The target is a DUF2795 domain-containing protein from an Armatimonadota bacterium.

Target sequence: MPEIDDLIVRVATFAEMFDYPSSKQDLLQMANEQQFPDDILNLLEELPNIHYTLETEVVEAIMEVISERAQA

Starting nanobody, numbered sequentially along the chain like the target: QVQLQESGGGLVQAGGSLRLSCAKSGRGAVIYEIGWFRQAPGKEREFVAAINLVVGSTNYADSVKGRFTILRDKGMNTAYLQMNSLEPEDTAVYYCAAISVRGIRDGAYGFWGQGTQVTVSS

Structure prediction before any mutation:
Amino acid sequence: MPEIDDLIVRVATFAEMFDYPSSKQDLLQMANEQQFPDDILNLLEELPNIHYTLETEVVEAIMEVISERAQA
Amino acid sequence: QVQLQESGGGLVQAGGSLRLSCAKSGRGAVIYEIGWFRQAPGKEREFVAAINLVVGSTNYADSVKGRFTILRDKGMNTAYLQMNSLEPEDTAVYYCAAISVRGIRDGAYGFWGQGTQVTVSS
């Protein structure tokens, strides 16, 4: 689906901008400081509250959030 | 670095069933879609089935529709190919392959397993 594909590509781009390792709270702080778009911030708020060591972990977690929304 | 590993191949009589697994290991890429391909001796590799790991949509080659089912685990690391009503013509090396997030726009299967042999005897 083009809209979901586009969102996932954007998520991957933004996830590369974080410093790792980071907690969810630190990711949100960095995203707010860098004025990430609201749709990206909304997805980040739904991340599991765990420690993230690589951008791929953030992307995978966000893809699970997107997957759950698509099935709702 | 990401690796794909197939398992579950083997020898089975016509009419029988097998389940193949494709497991992702490594953390260097995020997998968006997993596909199964097969290659019989002397033939070109052909598409069998694919599943999108985000939305769960599936696609099948006409030759396997109704007999094969592609499935995924939660957690986006494993896909399965359930093969029922196997025929001798299904004999091939089966490969799993993946489109990563970086390959979404190209639609390119950039990661490939080493293959698992499926042999269907009469």
């Amino acid at each position: 689906m083009p809209e979901i594909d586009d969102l996932i590509v954007r998520v991957a781009t933004f996830a590369e901008m974080f410093d790792y390792p980071s907690s969810k709270q630190d990711l949100l702080q960095m995203a707010n400081e860098q004025q990430f778009p609201d749709d990206i911030l909304n997805l980040l708020e739904e991340l599991p509250n765990i420690h993230y060591t690589l951008e791929t972990e953030v992307v995978e977690a966000i893809m699970e959030v997107i997957s759950e929304r698509a099935q709702a | 670095q990401v690796q794909l590993q197939e398992s579950g191949g083997g020898l089975v009589q016509a009419g029988g069933s097998l389940r193949l697994s494709c497991a992702k290991s490594g953390r260097g890429a995020v997998i968006y879609e997993i596909g199964w391909f097969r290659q019989a001796p002397g033939k070109e590799r052909e598409f069998v089935a694919a599943i999108n790991l985000v939305v769960g949509s599936t696609n099948y080659a006409d030759s396997v529709k109704g007999r094969f089912t592609i499935l995924r685990d939660k957690g986006m690391n494993t896909a399965y190919l359930q093969m029922n009503s196997l025929e001798p013509e299904d004999t091939a090396v089966y490969y799993c392959a993946a489109i990563s997030v970086r390959g979404i726009r190209d639609g390119a299967y950039g990661f490939w397993g080493q293959g698992t042999q499926v042999t269907v005897s009469s």

Every structure and outcome here is a computed prediction, with no affinity measurement behind it.

The first step makes the CDR3 edits V101L and R105L, which are predicted to destabilize the complex. The binder's V101 lies against the target's I8 and M63, while the longer leucine keeps only I8. R105 forms a salt bridge with the target's D6, which an uncharged leucine cannot replace. Either loss could matter, and the starting design remains the incumbent.

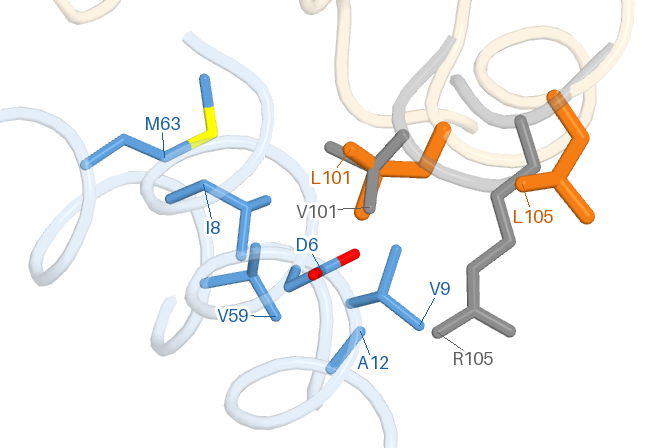
V101L and R105L near the target's D6, I8 and M63, with old side chains in gray, new ones in orange and target residues in blue. In every panel, a dashed line is a polar contact in that particular model; only those that persist from model to model count as bonds in the text.

Next come G56A, I99R, R102S and D106S, together computed to be strongly unfavorable. Of the original residues, only R102 holds the target, through a salt bridge to E16 that serine gives up. The new A56 merely grazes the target's Q71. In CDR1, the binder's R27 loses its hydrogen bonds to the target's T53 and T56, and Y32 loses its bond to D5. The damage may therefore come from a shift in how the loops sit.

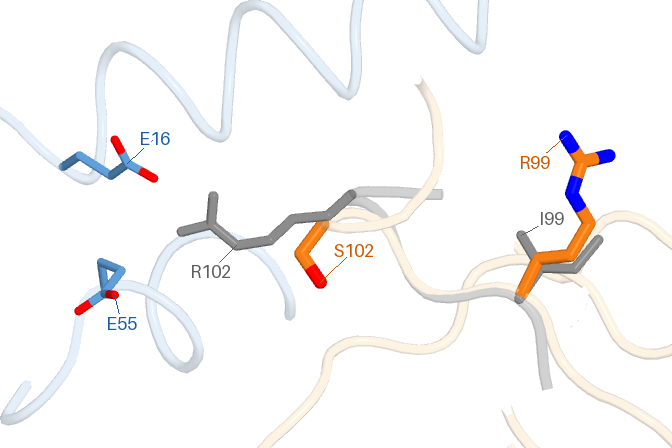
R102S and I99R, shown with the target's E16 and E55.

The combination of I31R, Y32F, V101H and R102N is expected to hurt badly. The variant cannot be placed reliably on the target, so only the old contacts offer clues. The binder's Y32 hydrogen-bonds to the target's D5 and rests against D5 and I8, and phenylalanine lacks the hydroxyl for such a bond. Histidine also brings a polar ring to the nonpolar spot that V101 fills beside the target's I8 and M63.

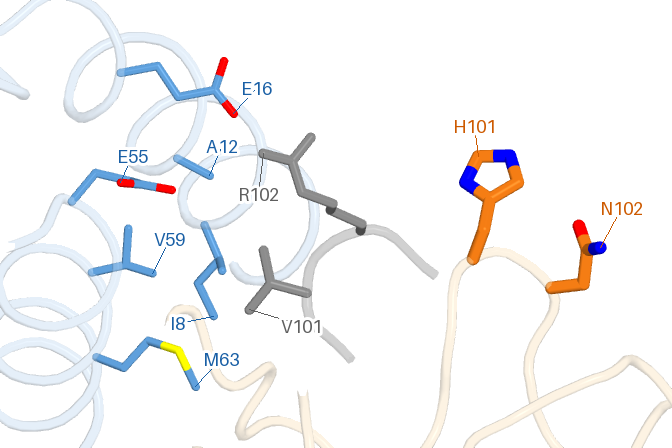
V101H and R102N laid onto the earlier design's pose, near the target's I8, E16 and M63.

G28T, V55I, S100A and G103R are predicted to stabilize the complex, and this design becomes the incumbent. In CDR2, V55 touches the target's I4, and the larger isoleucine reaches M1 as well. T28 only brushes the target's T56, as glycine did, and binder positions 100 and 103 make no lasting contact. Elsewhere, the binder's Y32 gains a hydrogen bond to the backbone of the target's D5, and framework R72 gains one to S67, although V54 packs less closely there. The added nonpolar contact is a plausible contributor, but the edits are not tested separately.

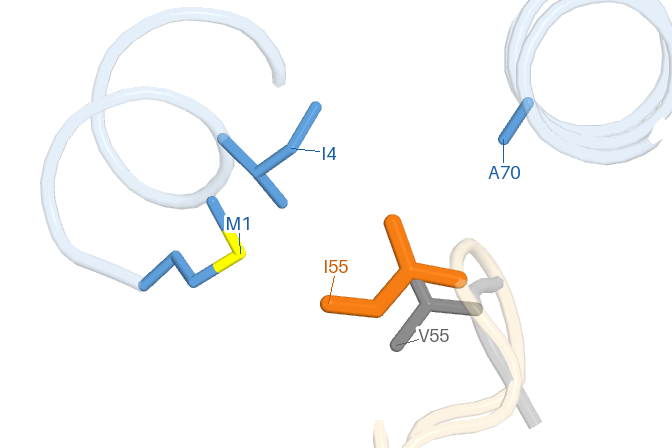
V55I beside the target's M1, I4 and A70.

The following step, R102S with A108T and G110D, is also computed to be favorable, and all its edits carry forward. None of these CDR3 positions engages the target steadily before or after, so the contacts do not explain the gain. R102's bridge to the target's E16 is already absent in the incumbent. Since R102S also appears in the unfavorable second step, its effect evidently cannot be read apart from the edits around it.

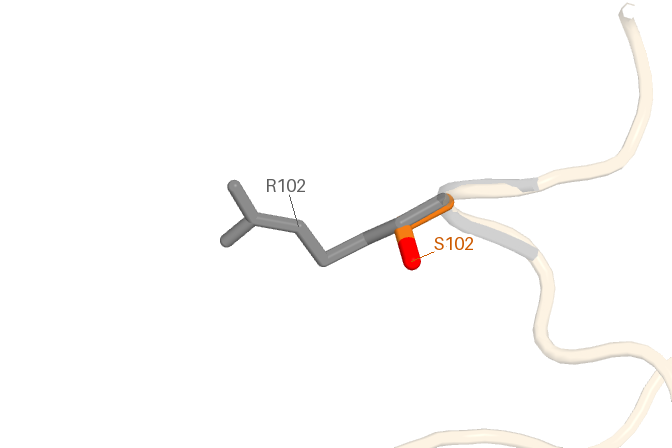
R102S, with no target residue close enough to draw.

Pairing R27Q with V54F is predicted to destabilize the complex severely, and no dependable pose emerges. In the incumbent, R27 hydrogen-bonds to the target's T53, lies along L54, makes a backbone hydrogen bond with T56 and forms a salt bridge with E57. Glutamine is shorter and has no charge to offer E57. The binder's V54 nestles against the target's M63 and I66, with a backbone hydrogen bond to S67, and a phenyl ring may be too bulky for that space.

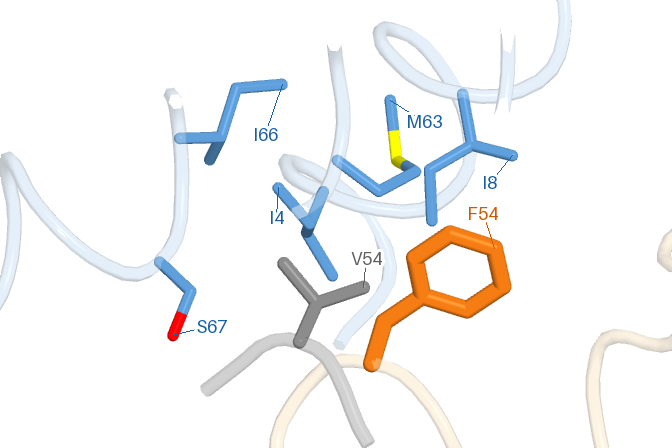
V54F among the target's I4, I8, M63, I66 and S67.

R27L, Y32I and V101I are expected to hurt considerably. The binder's L27 keeps the contact with the target's L54 and the backbone bond to T56, but loses the polar links to T53 and E57. I32 leaves the target's D5 and I8 for M63, while I101 holds I8 and lets go of M63. The binder's I104 also loses the target's V9. Nonpolar side chains seem to be poor substitutes where arginine and tyrosine meet the target's acidic residues.

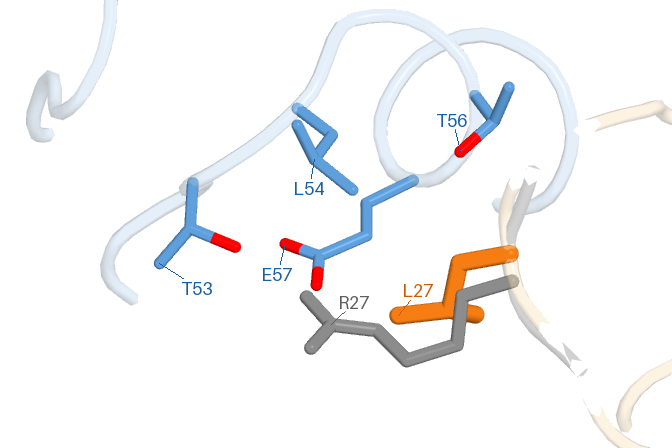
R27L beside the target's T53, L54, T56 and E57.

With A29V and I104P, the computed result is highly unfavorable. Binder position 29 is marginal to the interface with either side chain. I104, however, covers D5, I8 and V9 on the target's first helix, and proline makes no stable contact there. Its restricted backbone may also reshape CDR3: R105 gains a salt bridge to the target's D5, and V101 trades M63 for V9. Meanwhile the binder's Y32 loses its hydrogen bond to D5 and its contact with I8.

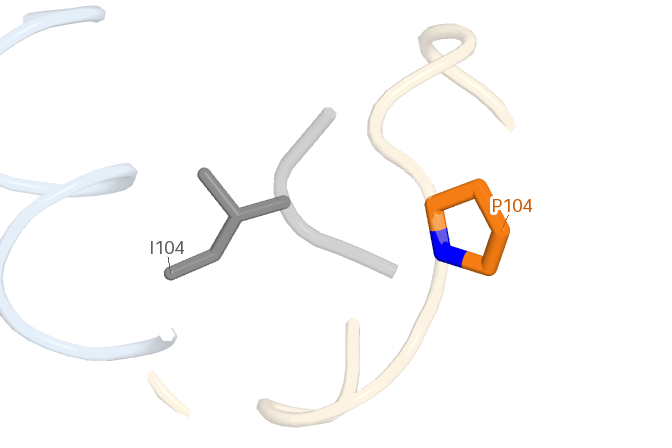
I104P with the old binder laid onto the new pose and no target residue near enough to draw.

The neighboring edits I104L and R105E are predicted to destabilize the complex substantially. Leucine retains the target's D5 and V9 but misses I8, which suggests that the branching of isoleucine matters. R105 bridges to the target's D6 and leans on V9, whereas glutamate does neither and brings negative charge toward an acidic stretch. The binder's I55 also slips off the target's I4.

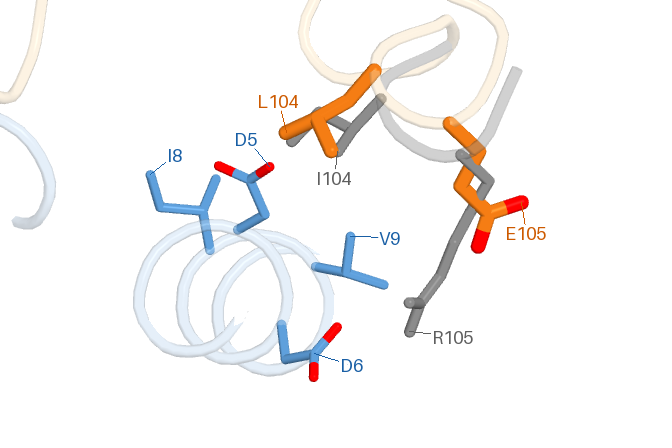
I104L and R105E with the target's D5, D6, I8 and V9.

Y32R with R105S is expected to hurt a great deal. R32 forms a salt bridge with the target's D5 but gives up tyrosine's contact with I8. S105 hydrogen-bonds to D5 in place of arginine's contacts with D6 and V9. Farther away, the binder's K24 loses its salt bridge to the target's E60, and R27 its backbone bond to T56. A new charge pair does not appear to repay these losses.

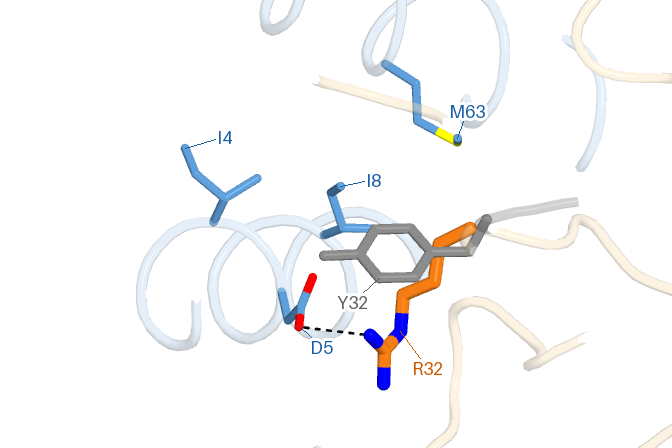
Y32R near the target's I4, D5, I8 and M63.

Together, I31L, Y32H, V54N and I55T are computed to be very unfavorable, and the binding pose is uncertain. In the incumbent, V54 and I55 cover a nonpolar patch formed by the target's M1, I4, M63 and I66. Asparagine and threonine would put polar groups there, probably at a cost in shedding water. Histidine is also shorter than tyrosine and may not span the target's D5 and I8.

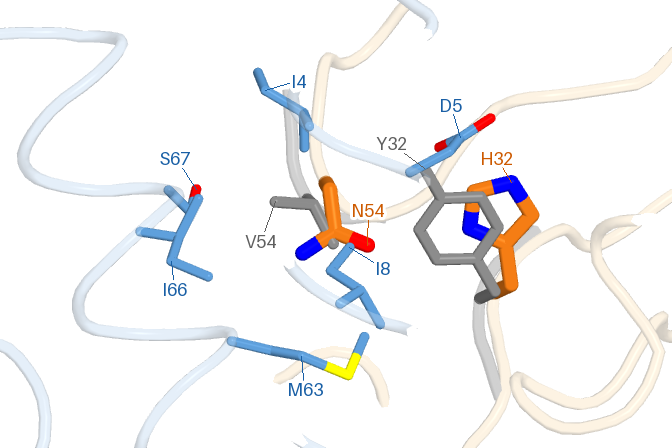
V54N and Y32H with the target's I4, D5, I8, M63, I66 and S67.

The step that combines R27I, V54L and R105G is predicted to destabilize the complex markedly. Like leucine before it, I27 keeps the target's L54 and T56 but loses T53 and E57. G105 has no side chain to reach the target's D6 or V9. The binder's new L54 preserves valine's contacts and adds the target's I4, yet I55 loses M1, and V101 loses I8 and M63. Leucine may crowd its neighbors, though the loss of the arginines could account for the result by itself.

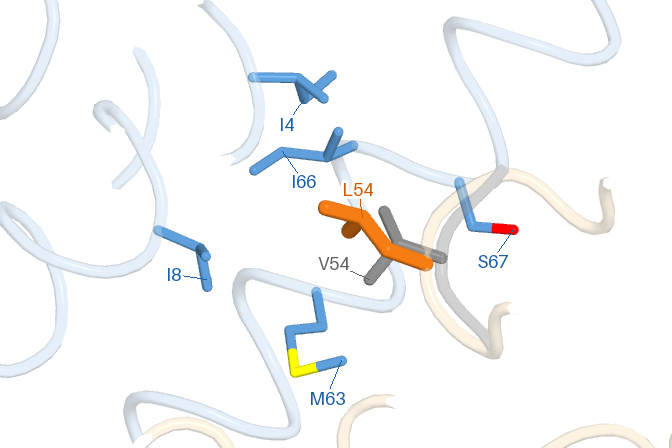
V54L with the target's I4, I8, M63, I66 and S67.

I31L, Y32D, L53I and V54T are expected to hurt sharply. The clearest problem is the binder's D32, which replaces tyrosine's hydrogen bond and packing with a negative charge close to the target's D5, where repulsion is likely. The binder's T54 keeps the target's I66 and the backbone bond to S67, while exchanging M63 for I8. Binder positions 31 and 53 have little contact to lose.

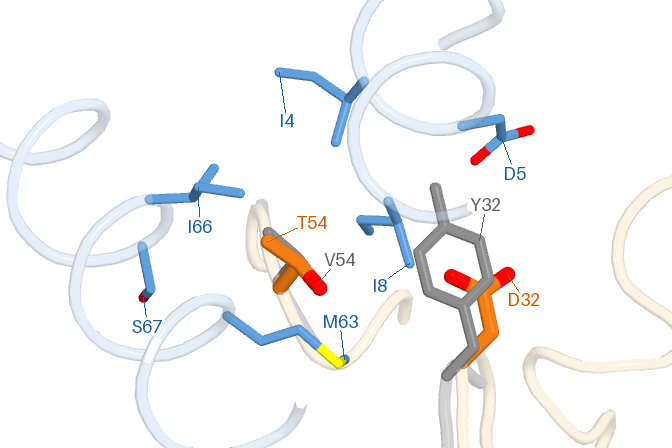
V54T and Y32D near the target's D5, I8, M63, I66 and S67.

The CDR1 edits V30N and I31V are predicted to stabilize the complex, making this the new incumbent. V30 sits against the target's T56, V59, E60 and M63. Asparagine keeps T56 and V59 and adds a hydrogen bond to the backbone of T56, while binder position 31 still only skims M63. In the framework, M76 gains contact with the target's E60 as K24 loses its salt bridge to it. The new hydrogen bond may be worth more than the contacts surrendered, although I31V could contribute by adjusting the loop.

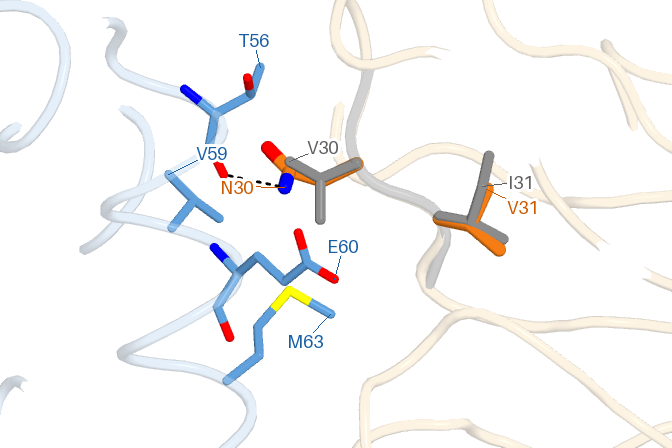
V30N and I31V beside the target's T56, V59, E60 and M63.

Restoring the starting residues with N30V, V31I and I55V is computed to be unfavorable. V30 recovers its broader packing and K24 its bridge to the target's E60, but the bond to the T56 backbone disappears. V55 only grazes the target's M1, I4 and A70, and the binder's Y32 no longer lies against D5. This is consistent with a preference for N30 and I55, without showing which matters more.

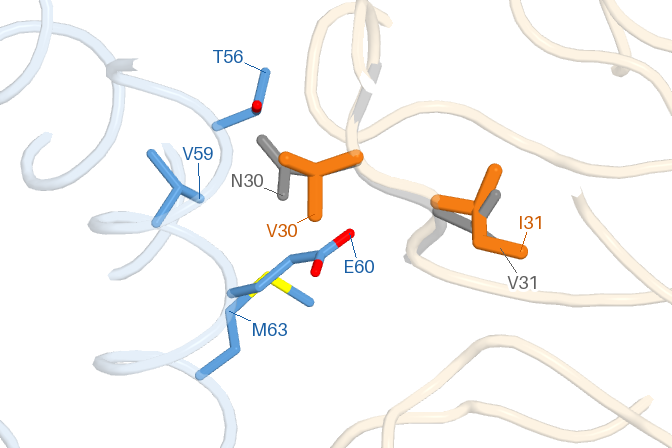
N30V and V31I with the target's T56, V59, E60 and M63.

N30F, I55V and I104T are expected to hurt heavily, and the variant finds no trustworthy placement. Phenylalanine cannot make asparagine's hydrogen bond to the target's T56 and may be too large beside V59. Valine shortens the reach toward the target's M1 and I4, and threonine offers a smaller, more polar surface to I8 and V9.

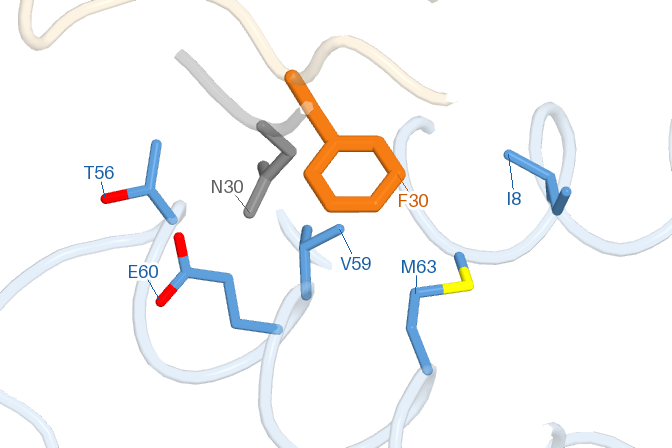
N30F near the target's I8, T56, V59, E60 and M63.

R27G with Y32D is predicted to destabilize the complex greatly, again without a reliable pose. Glycine removes the side chain that links CDR1 to the target's T53 and E57. Aspartate removes the ring that covers the target's I8 and would presumably repel D5. The incumbent stays as it is.

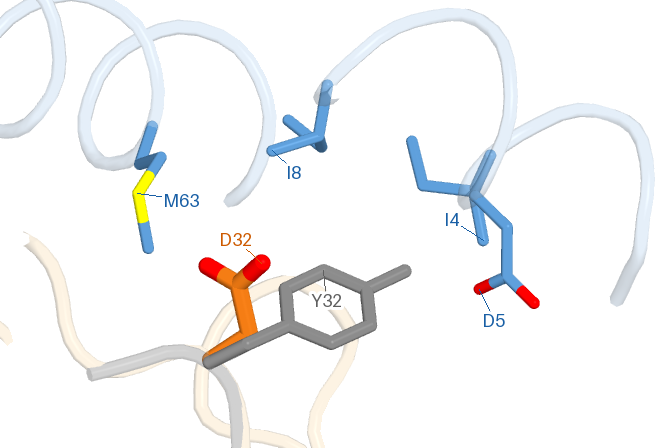
Y32D laid onto the earlier design's pose, with the target's I4, D5, I8 and M63.

The best design carries G28T, V30N, I31V, V55I, S100A, R102S, G103R, A108T and G110D. It is predicted to be far more favorable than the start, with a confidently modelled interface.

Final sequence: QVQLQESGGGLVQAGGSLRLSCAKSGRTANVYEIGWFRQAPGKEREFVAAINLVIGSTNYADSVKGRFTILRDKGMNTAYLQMNSLEPEDTAVYYCAAIAVSRIRDGTYDFWGQGTQVTVSS

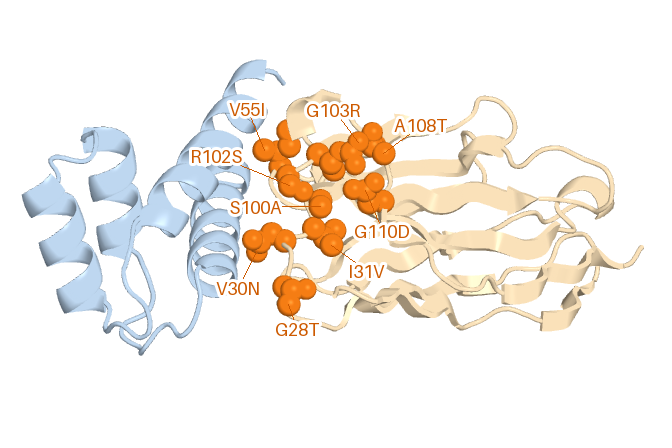
The whole final complex, with the target in pale blue, the binder in pale orange and side chains that differ from the start as orange spheres.

The predictions favor a binder that covers the nonpolar faces of the target's helices and meets the surrounding acidic residues with arginines and hydrogen bonds. For the nonpolar part, they favor compact, branched side chains: the binder's V54 against the target's I4, I8, M63 and I66, I55 against M1 and I4, V101 against I8, and I104 against D5, I8 and V9. Framework M76 extends the coverage to the target's E60, M63 and E64.

For the polar part, they favor the binder's R27 at the target's T53, T56 and E57, R105 at D6, and N30 at the backbone of T56. The binder's Y32 serves both needs, bonding to D5 while covering I8, and framework R72 joins the V54 backbone in bonding to the target's S67. The starting salt bridges to the target's E16 and E60 appear dispensable.

Every variant that replaces the binder's R27, Y32, V54, V101, I104 or R105 is computed to be unfavorable, though always in company with other edits. The predictions argue most for avoiding acidic side chains near the target's D5 and D6, polar groups on its nonpolar patch, bulky rings at binder positions 30 and 54, and proline at binder position 104.